Substitutions in a minibinder against a TlpA family disulfide reductase

The target was a TlpA disulfide reductase family protein from Pseudonocardiaceae, with the sequence: LAPCPAGPPTGPAATGTCLADGSPADLAAAVGGRPTLVNVWATWCAPCRTELPALQEYSQQPGSVRVIGVQVLSDEEEGLRLLRELGVRYPNIHDPDNRIRAALNVPAVLPISYVVTSTGEVRRIDPPIAFSSAAEVADAVGRTLEGA

The starting design was a helical minibinder of 93 residues: SLREMFLDALREYAKYAPKLEGDDEAYYRLFLTILPVLEKAEADLRRMLGKEGRRRYREFKRAYRSGDKEASRRAFMRFAKVLMRAIKKELSQ

Here is the predicted structure of the unmutated complex.
Amino acid sequence: LAPCPAGPPTGPAATGTCLADGSPADLAAAVGGRPTLVNVWATWCAPCRTELPALQEYSQQPGSVRVIGVQVLSDEEEGLRLLRELGVRYPNIHDPDNRIRAALNVPAVLPISYVVTSTGEVRRIDPPIAFSSAAEVADAVGRTLEGA
Amino acid sequence: SLREMFLDALREYAKYAPKLEGDDEAYYRLFLTILPVLEKAEADLRRMLGKEGRRRYREFKRAYRSGDKEASRRAFMRFAKVLMRAIKKELSQ
């Protein structure tokens, strides 16, 4: 897993634990400075498991925005194991105290994703459909950035 | 609470489902985003669905557990109308 970014904070502040090394990670710092896709997932969420490879593939494409995962409502070690099994390498933050869930006002659907703009504006990707390909991720990100 | 999560999931689904009914794949994938919550709140779901709805849900779950993606989608489409009717009734209360 890649380390969690720690740039100048932009957007919603909420502290979790970086899955790469167990250190504190602030969401605002992790998304700061450039457009970022934030994907909220849980270990027990079957459609999350099916979309994570598409997000990994997207994250490696030229022109992709930064991708950060947020693991909610599930055990940290189970989350690490799942990400390893699926080959996910982009940064992930574990949200054990539900601080990030609260800061993003995450509804009771999973998976759900947001685009945080370079200025810190949070835009939810709608409709909340699990991604089936990197092309779908790219399309949804582009649409969400334009939807101001 | 689990009841509040259940209702929140239904509201999200009901918001987008009508816009997707012409696209079976997208409609099914929307349903999949609330399925984990429905599974956790199965008592509330069963109470909401009634007899026919529970039968359709069981048929879906059987297909879903088999791993056959096409069968799962087809079973969902047979469940979708009953589900939407039940959701509309539940949210109107």
């Amino acid at each position: 897993l890649a380390p969690c970014p720690a740039g100048p904070p932009t957007g919603p502040a909420a502290t979790g634990t970086c899955l790469a090394d167990g250190s504190p990670a602030d969401l605002a710092a992790a998304v700061g400075g450039r457009p970022t896709l934030v994907n909220v997932w849980a270990t027990w969420c079957a459609p999350c498991r099916t979309e994570l490879p598409a997000l990994q593939e997207y994250s490696q494409q030229p022109g992709s925005v930064r991708v950060i995962g947020v693991q909610v409502l599930s055990d940290e070690e189970e989350g690490l194991r799942l990400l390893r099994e699926l080959g996910v390498r982009y940064p992930n933050i574990h949200d054990p105290d539900n601080r990030i869930r609260a800061a993003l006002n995450v509804p009771a659907v999973l998976p759900i994703s947001y685009v945080v703009t370079s200025t810190g504006e949070v835009r939810r990707i709608d409709p909340p459909i699990a991604f089936s390909s990197a092309a779908e991720v790219a399309d949804a990100v582009g649409r969400t950035l334009e939807g101001a | 609470s689990l009841r509040e999560m259940f209702l929140d999931a239904l509201r999200e689904y009901a918001k987008y489902a009508p816009k997707l009914e012409g696209d079976d794949e997208a409609y099914y994938r929307l349903f999949l985003t609330i399925l984990p919550v429905l599974e956790k709140a199965e008592a509330d779901l069963r109470r909401m669905l009634g007899k026919e709805g529970r039968r359709r849900y069981r048929e879906f779950k059987r297909a879903y557990r088999s791993g056959d993606k096409e069968a799962s989608r087809r079973a969902f489409m047979r469940f979708a109308k009953v589900l939407m009717r039940a959701i509309k009734k539940e949210l109107s209360q």

The site consisted mostly of target loops: Pro107 to Pro111, Pro127 to Ser132, and the region around Trp44. These offered nonpolar side chains and exposed backbone, with the charged Arg124 and Glu136 alongside. The binder met them with its first two helices. All structures and outcomes here were computed, and none was measured in an assay.

The first mutant combined Tyr16Leu, Leu30Ile and Leu32Ala, and its predicted affinity fell. Binder Tyr16 had hydrogen-bonded to target Asp126 and lain against Pro127 and Pro128, while binder Leu30 and Leu32 had touched target Pro128 and Pro47, respectively. The mutant could not be placed reliably on the target. Losing a hydroxyl and some nonpolar surface may have mattered, but the effects could not be separated.

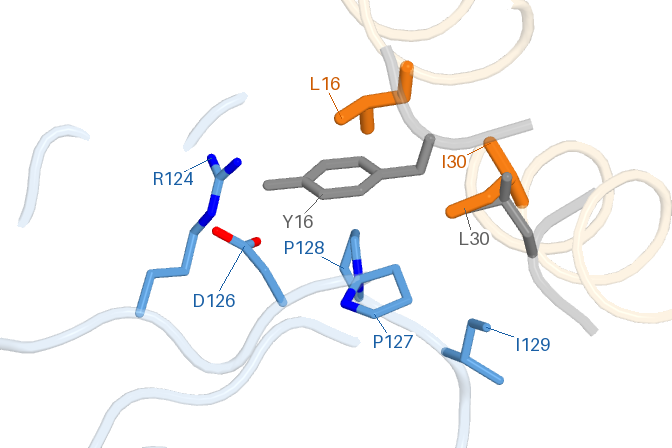
Tyr16Leu and Leu30Ile near target Asp126, Pro127 and Pro128, with old side chains gray, new ones orange and target residues blue. Here and below, any dashes link polar atoms that lie close in one sampled model; only those that persist from model to model count as bonds in the text.

Following Arg29Phe and Ile34Val, the complex showed impaired binding in the model. Binder Arg29 had rested on target Ile129, hydrogen-bonded to the Ala130 backbone and formed a salt bridge with Glu136, whereas binder Ile34 only grazed target Val109. No dependable binding mode emerged. A phenyl ring can make neither polar interaction, so position 29 was the likelier cause.

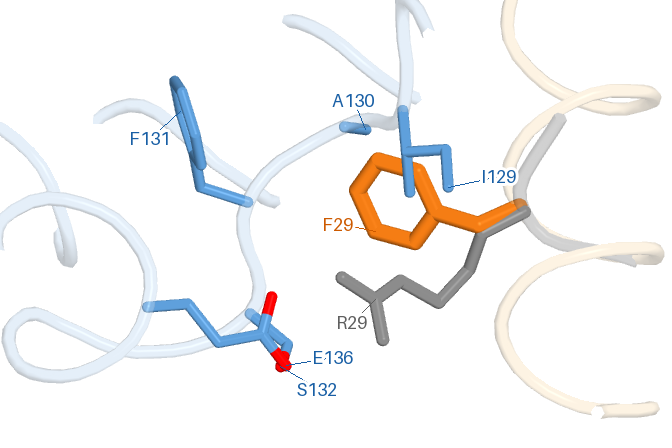
Arg29Phe, overlaid on the earlier pose, near target Ile129, Ala130 and Glu136.

The predicted interaction between the target and the Lys69Asp mutant was essentially unaffected. Neither side chain, on the binder's fifth helix, kept contact with the target, which probably explained why reversing the charge mattered so little. The starting sequence remained the working design.

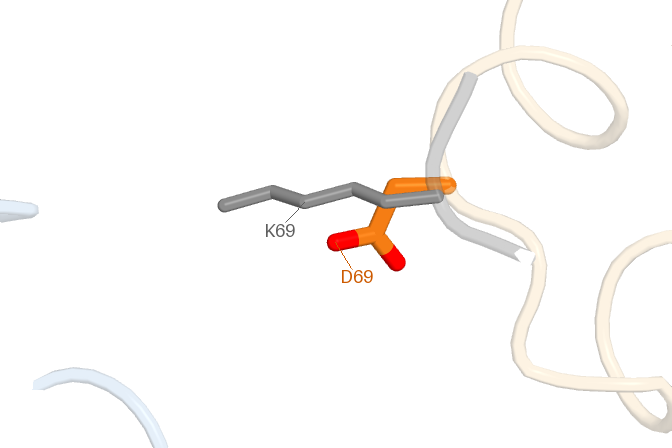
Lys69Asp, with no target residue close enough to draw.

With Asp8Leu, Arg29Thr and Leu30Ile, computed affinity dropped. Binder Asp8 had touched target Pro107 and Ala108 and hydrogen-bonded to the Ala108 backbone. Leucine cannot form that side-chain bond, and threonine is uncharged and too short to replace arginine opposite target Glu136. The mutant's position was uncertain, and the branched isoleucine may also have sat differently against target Pro128.

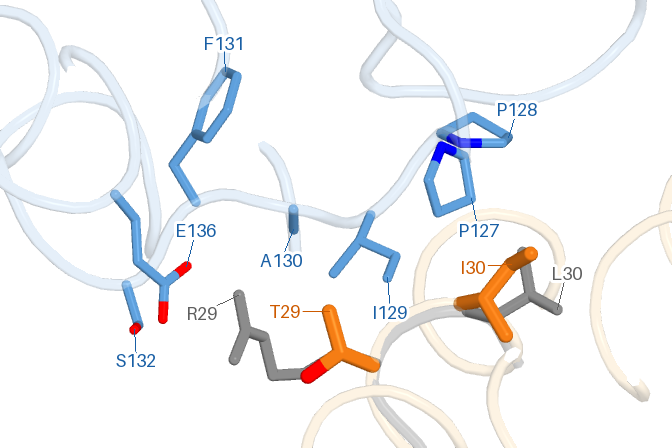
Arg29Thr and Leu30Ile, overlaid on the earlier pose, near target Pro128, Ile129, Ala130 and Glu136.

After Glu12Ile alone, modelled binding was impaired. Binder Glu12 had lain across target Pro107 and Val109 and formed a salt bridge with Arg124, but the isoleucine mutant had no convincing placement. Despite its nonpolar neighbors, this position appeared to suit a side chain with a polar end to present to the arginine.

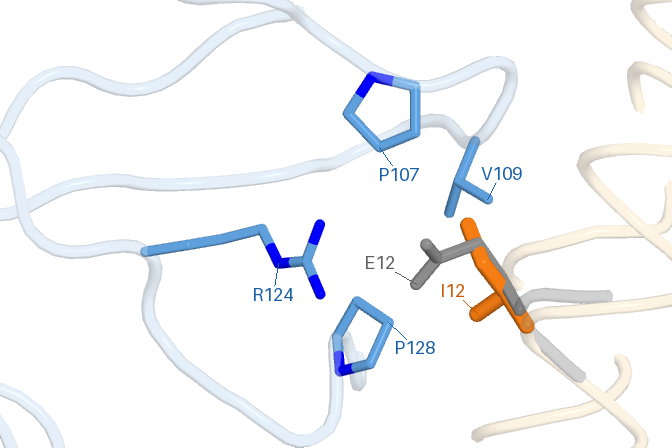
Glu12Ile near target Pro107, Val109 and Arg124.

The predicted interaction with the Asp8Glu, Arg62Glu mutant was about the same. Binder Glu8 reproduced the aspartate's contacts with target Pro107 and Ala108, including the backbone hydrogen bond, so the longer acid seemed to fit. Binder position 62 stayed clear of the target. Neither substitution was kept.

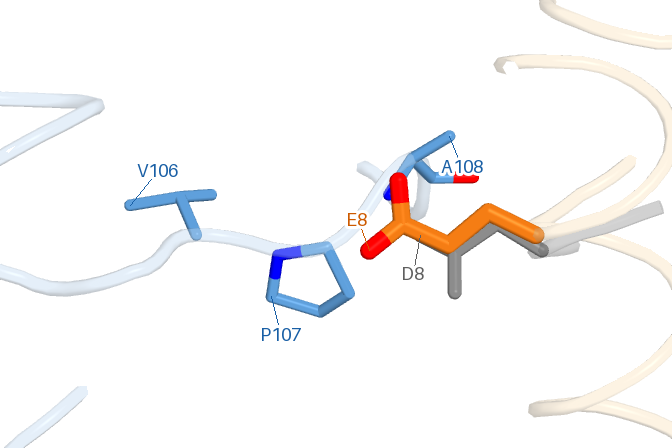
Asp8Glu near target Pro107 and Ala108.

When the binder carried Glu12Phe and Tyr16Asn, its expected affinity declined. Phenylalanine removed the charge that had paired with target Arg124, and asparagine offered much less surface than tyrosine to target Pro127 and Pro128. Either could have contributed, although the complex was too uncertain to show new contacts.

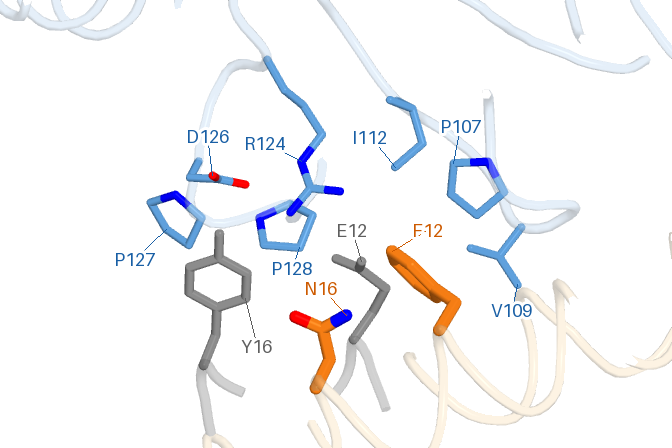
Glu12Phe and Tyr16Asn near target Val109, Arg124, Asp126 and Pro128.

Following Ile34Thr, the complex showed improved predicted binding. Like the isoleucine, binder Thr34 only brushed target Val109, but the neighboring Thr33 gained a contact with target Pro111. The smaller side chain may have let the second helix settle differently, though its own contacts did not explain the gain. This mutant became the working design.

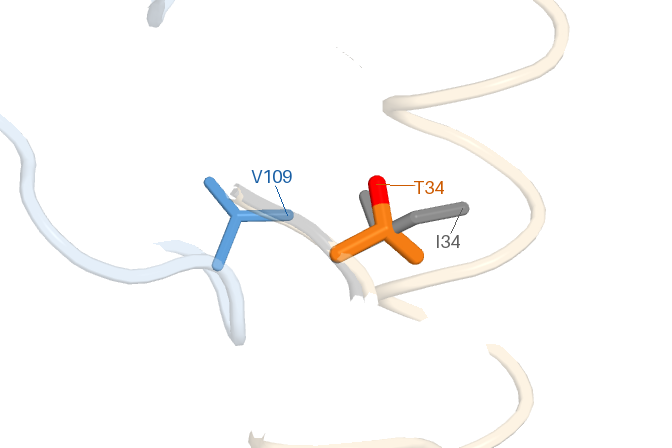
Ile34Thr beside target Val109.

The computed interaction with the Glu12Ser, Leu20Ala, Leu30Ala mutant suffered badly. All three substitutions shortened side chains: binder Glu12 had reached target Arg124, Leu20 had skimmed Ile129, and Leu30 had rested on Pro128. No reliable arrangement was found, perhaps because too much of the binding face had been cut away at once.

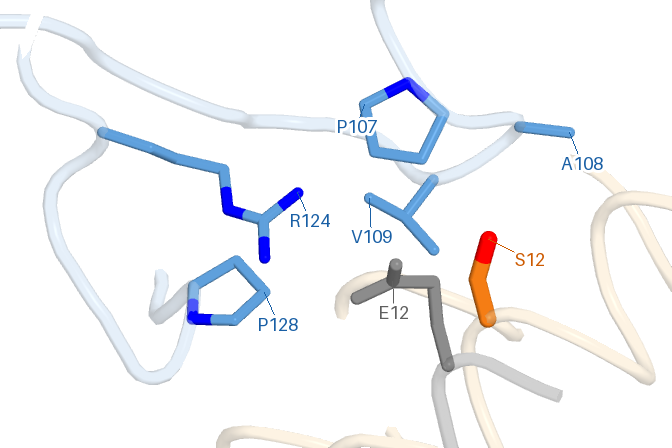
Glu12Ser near target Pro107, Val109 and Arg124.

With Glu12His and Lys40Arg, predicted affinity rose. Binder His12 gave up the salt bridge but kept contact with target Pro107 and Val109 and also reached Pro128. Binder Arg40 lay against target Trp44 as the lysine had, and its flat, charged end may have suited the indole ring. Elsewhere, binder Arg29 added hydrogen bonds to target Ala130 and Ser132, Tyr16 moved from target Asp126 toward Arg124, and Asp8 lost target Pro107. Neither substitution could be credited alone, but the salt bridge at position 12 was evidently dispensable here. Both were carried forward.

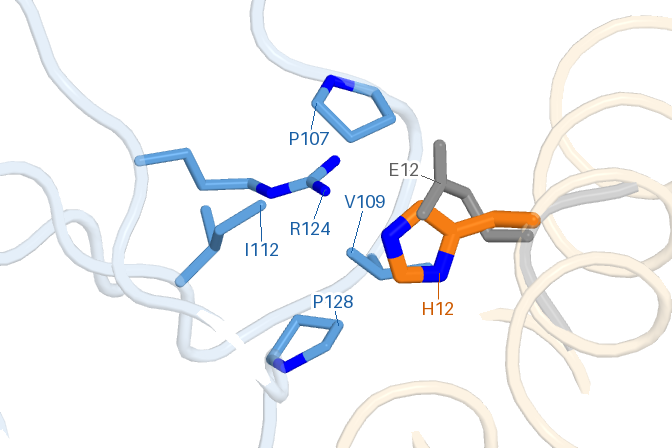
Glu12His near target Pro107, Val109, Arg124 and Pro128.

After Leu30Phe and Ala71Lys, modelled binding improved. Binder Phe30 took over the contact with target Pro128, a common pairing of aromatic ring and proline, while Lys71 made no lasting contact. Binder His12 left target Pro128 and hydrogen-bonded to Arg124, in place of Tyr16, which now touched Asp126 and Pro127. Binder Met5 lost target Ala108. The phenylalanine was the more plausible source of the gain, though it was not tested alone. Both substitutions entered the working design.

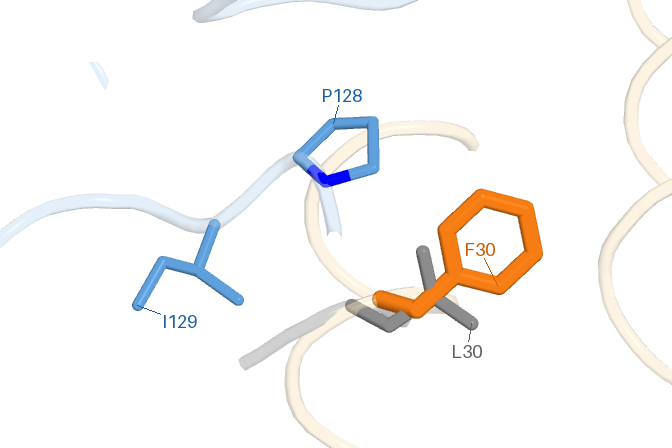
Leu30Phe near target Pro128 and Ile129.

The predicted interaction with the His12Glu, Phe30Arg, Thr33Val mutant benefited. Binder Glu12 restored the salt bridge with target Arg124, and Arg30 still touched Pro128. Binder Val33 kept the threonine's backbone-to-backbone hydrogen bond with target Leu110 and its contacts with Leu110, Pro111 and Ile129, and added Val109 and Pro128. Exchanging a hydroxyl for a methyl plausibly suited this nonpolar hollow, although the credit could not be divided. The gain came even as binder Tyr16 lost target Asp126, Pro127 and Pro128. All three substitutions were kept.

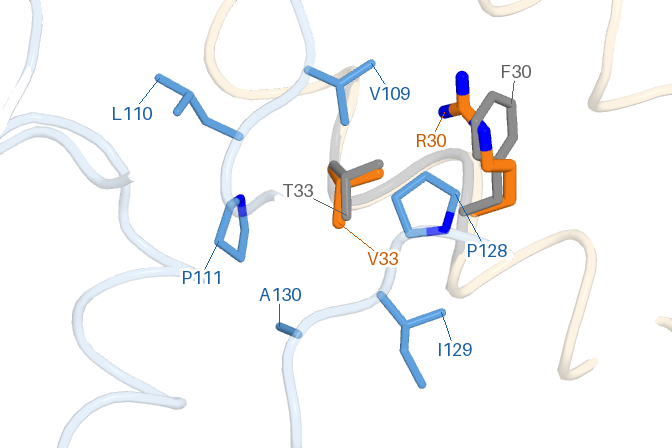
Thr33Val and Phe30Arg near target Val109, Leu110, Pro111, Pro128 and Ile129.

When the binder carried Val33Thr and Met84Glu, its computed affinity fell. Binder Thr33 gained a hydrogen bond to the target Pro128 backbone but lost Val109, and binder Arg30 came close to the like charge of target Arg124. The new bond may not have repaid the cost of burying a hydroxyl. Position 84 had no steady contact with the target, but a charge there could have disturbed the binder's own fold.

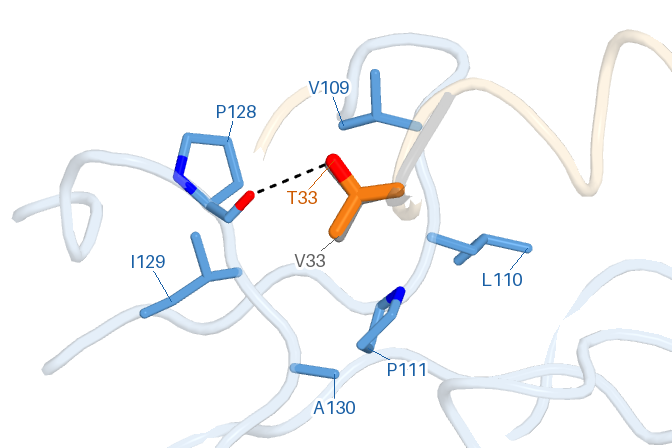
Val33Thr among target Val109, Leu110, Pro111, Pro128 and Ile129.

Following Tyr16Gln and Arg29Trp, predicted binding was severely impaired, and the binder's placement became unreliable. By now binder Tyr16 only grazed target Arg124, whereas Arg29 still engaged target Ile129, Ala130 and Glu136. Suspicion therefore fell mainly on the tryptophan, which is bulky and cannot form a salt bridge.

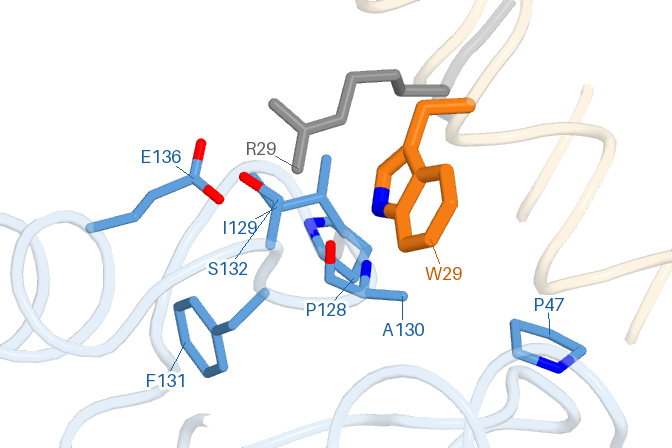
Arg29Trp, overlaid on the earlier pose, near target Ile129, Ala130, Ser132 and Glu136.

The modelled interaction with the Leu20Met, Arg29Leu mutant suffered greatly. Binder Leu20 had been in only marginal contact with target Pro127. Leucine at 29 might have covered target Ile129, but it had no polar group for the Ala130 backbone or Glu136. No trustworthy complex was obtained, again pointing to the missing arginine.

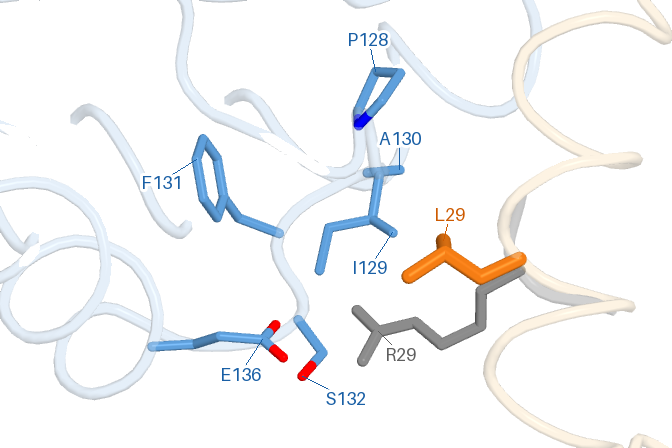
Arg29Leu, overlaid on the earlier pose, near target Ile129, Ala130 and Glu136.

With Val33Ile alone, predicted affinity fell sharply. Binder Ile33 touched the same target residues as the valine and kept the backbone bond to Leu110. The losses lay elsewhere: binder Met5 parted from target Leu73, Glu12 from Val109, and Arg30 from Pro128. One extra carbon appeared to overfill the hollow and ease the surrounding surfaces apart.

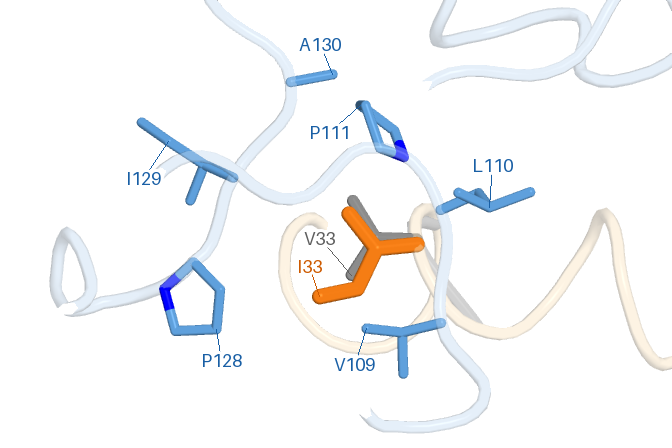
Val33Ile among target Val109, Leu110, Pro111, Pro128 and Ile129.

After Val33Tyr and Arg40Leu, computed binding was much weaker, with no credible placement of the binder. Tyrosine was probably far too large for the space between target Val109, Pro111 and Ile129, given the result with isoleucine. Leucine also removed the long cationic side chain that had lain against target Trp44, and its share of the loss was unknown.

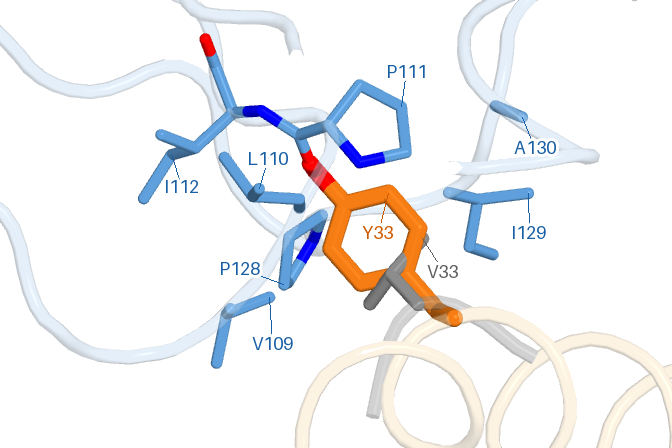
Val33Tyr near target Val109, Leu110, Pro111 and Ile129.

The best design was the one reached with His12Glu, Phe30Arg and Thr33Val. Its net substitutions from the start were Leu30Arg, Thr33Val, Ile34Thr, Lys40Arg and Ala71Lys. It was predicted to bind far better than the starting design, through a confidently modelled interface.

Its sequence was: SLREMFLDALREYAKYAPKLEGDDEAYYRRFLVTLPVLERAEADLRRMLGKEGRRRYREFKRAYRSGDKEKSRRAFMRFAKVLMRAIKKELSQ

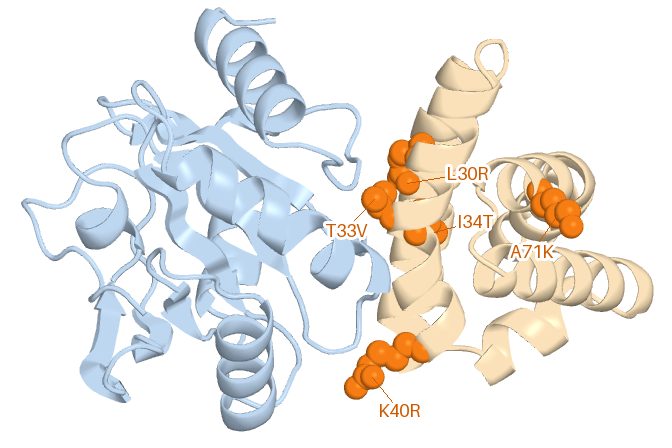
The final complex, with the target pale blue, the binder pale orange and side chains that differ from the start as orange spheres.

For this target, the predictions favored a small nonpolar side chain at binder position 33, with valine filling the hollow between the two proline-rich loops and its backbone bonded to target Leu110. They favored arginine at 29, spanning target Ile129, Ala130 and Glu136; every mutant that replaced it fared worse, although each carried other substitutions too. Position 12 suited glutamate or histidine, able to cover target Pro107 and Val109 and offer a polar group to Arg124. Either acid served at 8, against the target Ala108 backbone.

Around these, the favored designs had leucine, phenylalanine or arginine at binder position 30 against target Pro128, lysine or arginine at 40 against Trp44, and threonine rather than isoleucine at 34. Binder Met5, Pro36 and Val37 completed the interface at target Leu73, the Trp44 region and Ala108, respectively, but were never varied. The predictions argued against anything larger than valine at 33, nonpolar side chains at 12, losing the arginine at 29, and shortening several interface side chains together.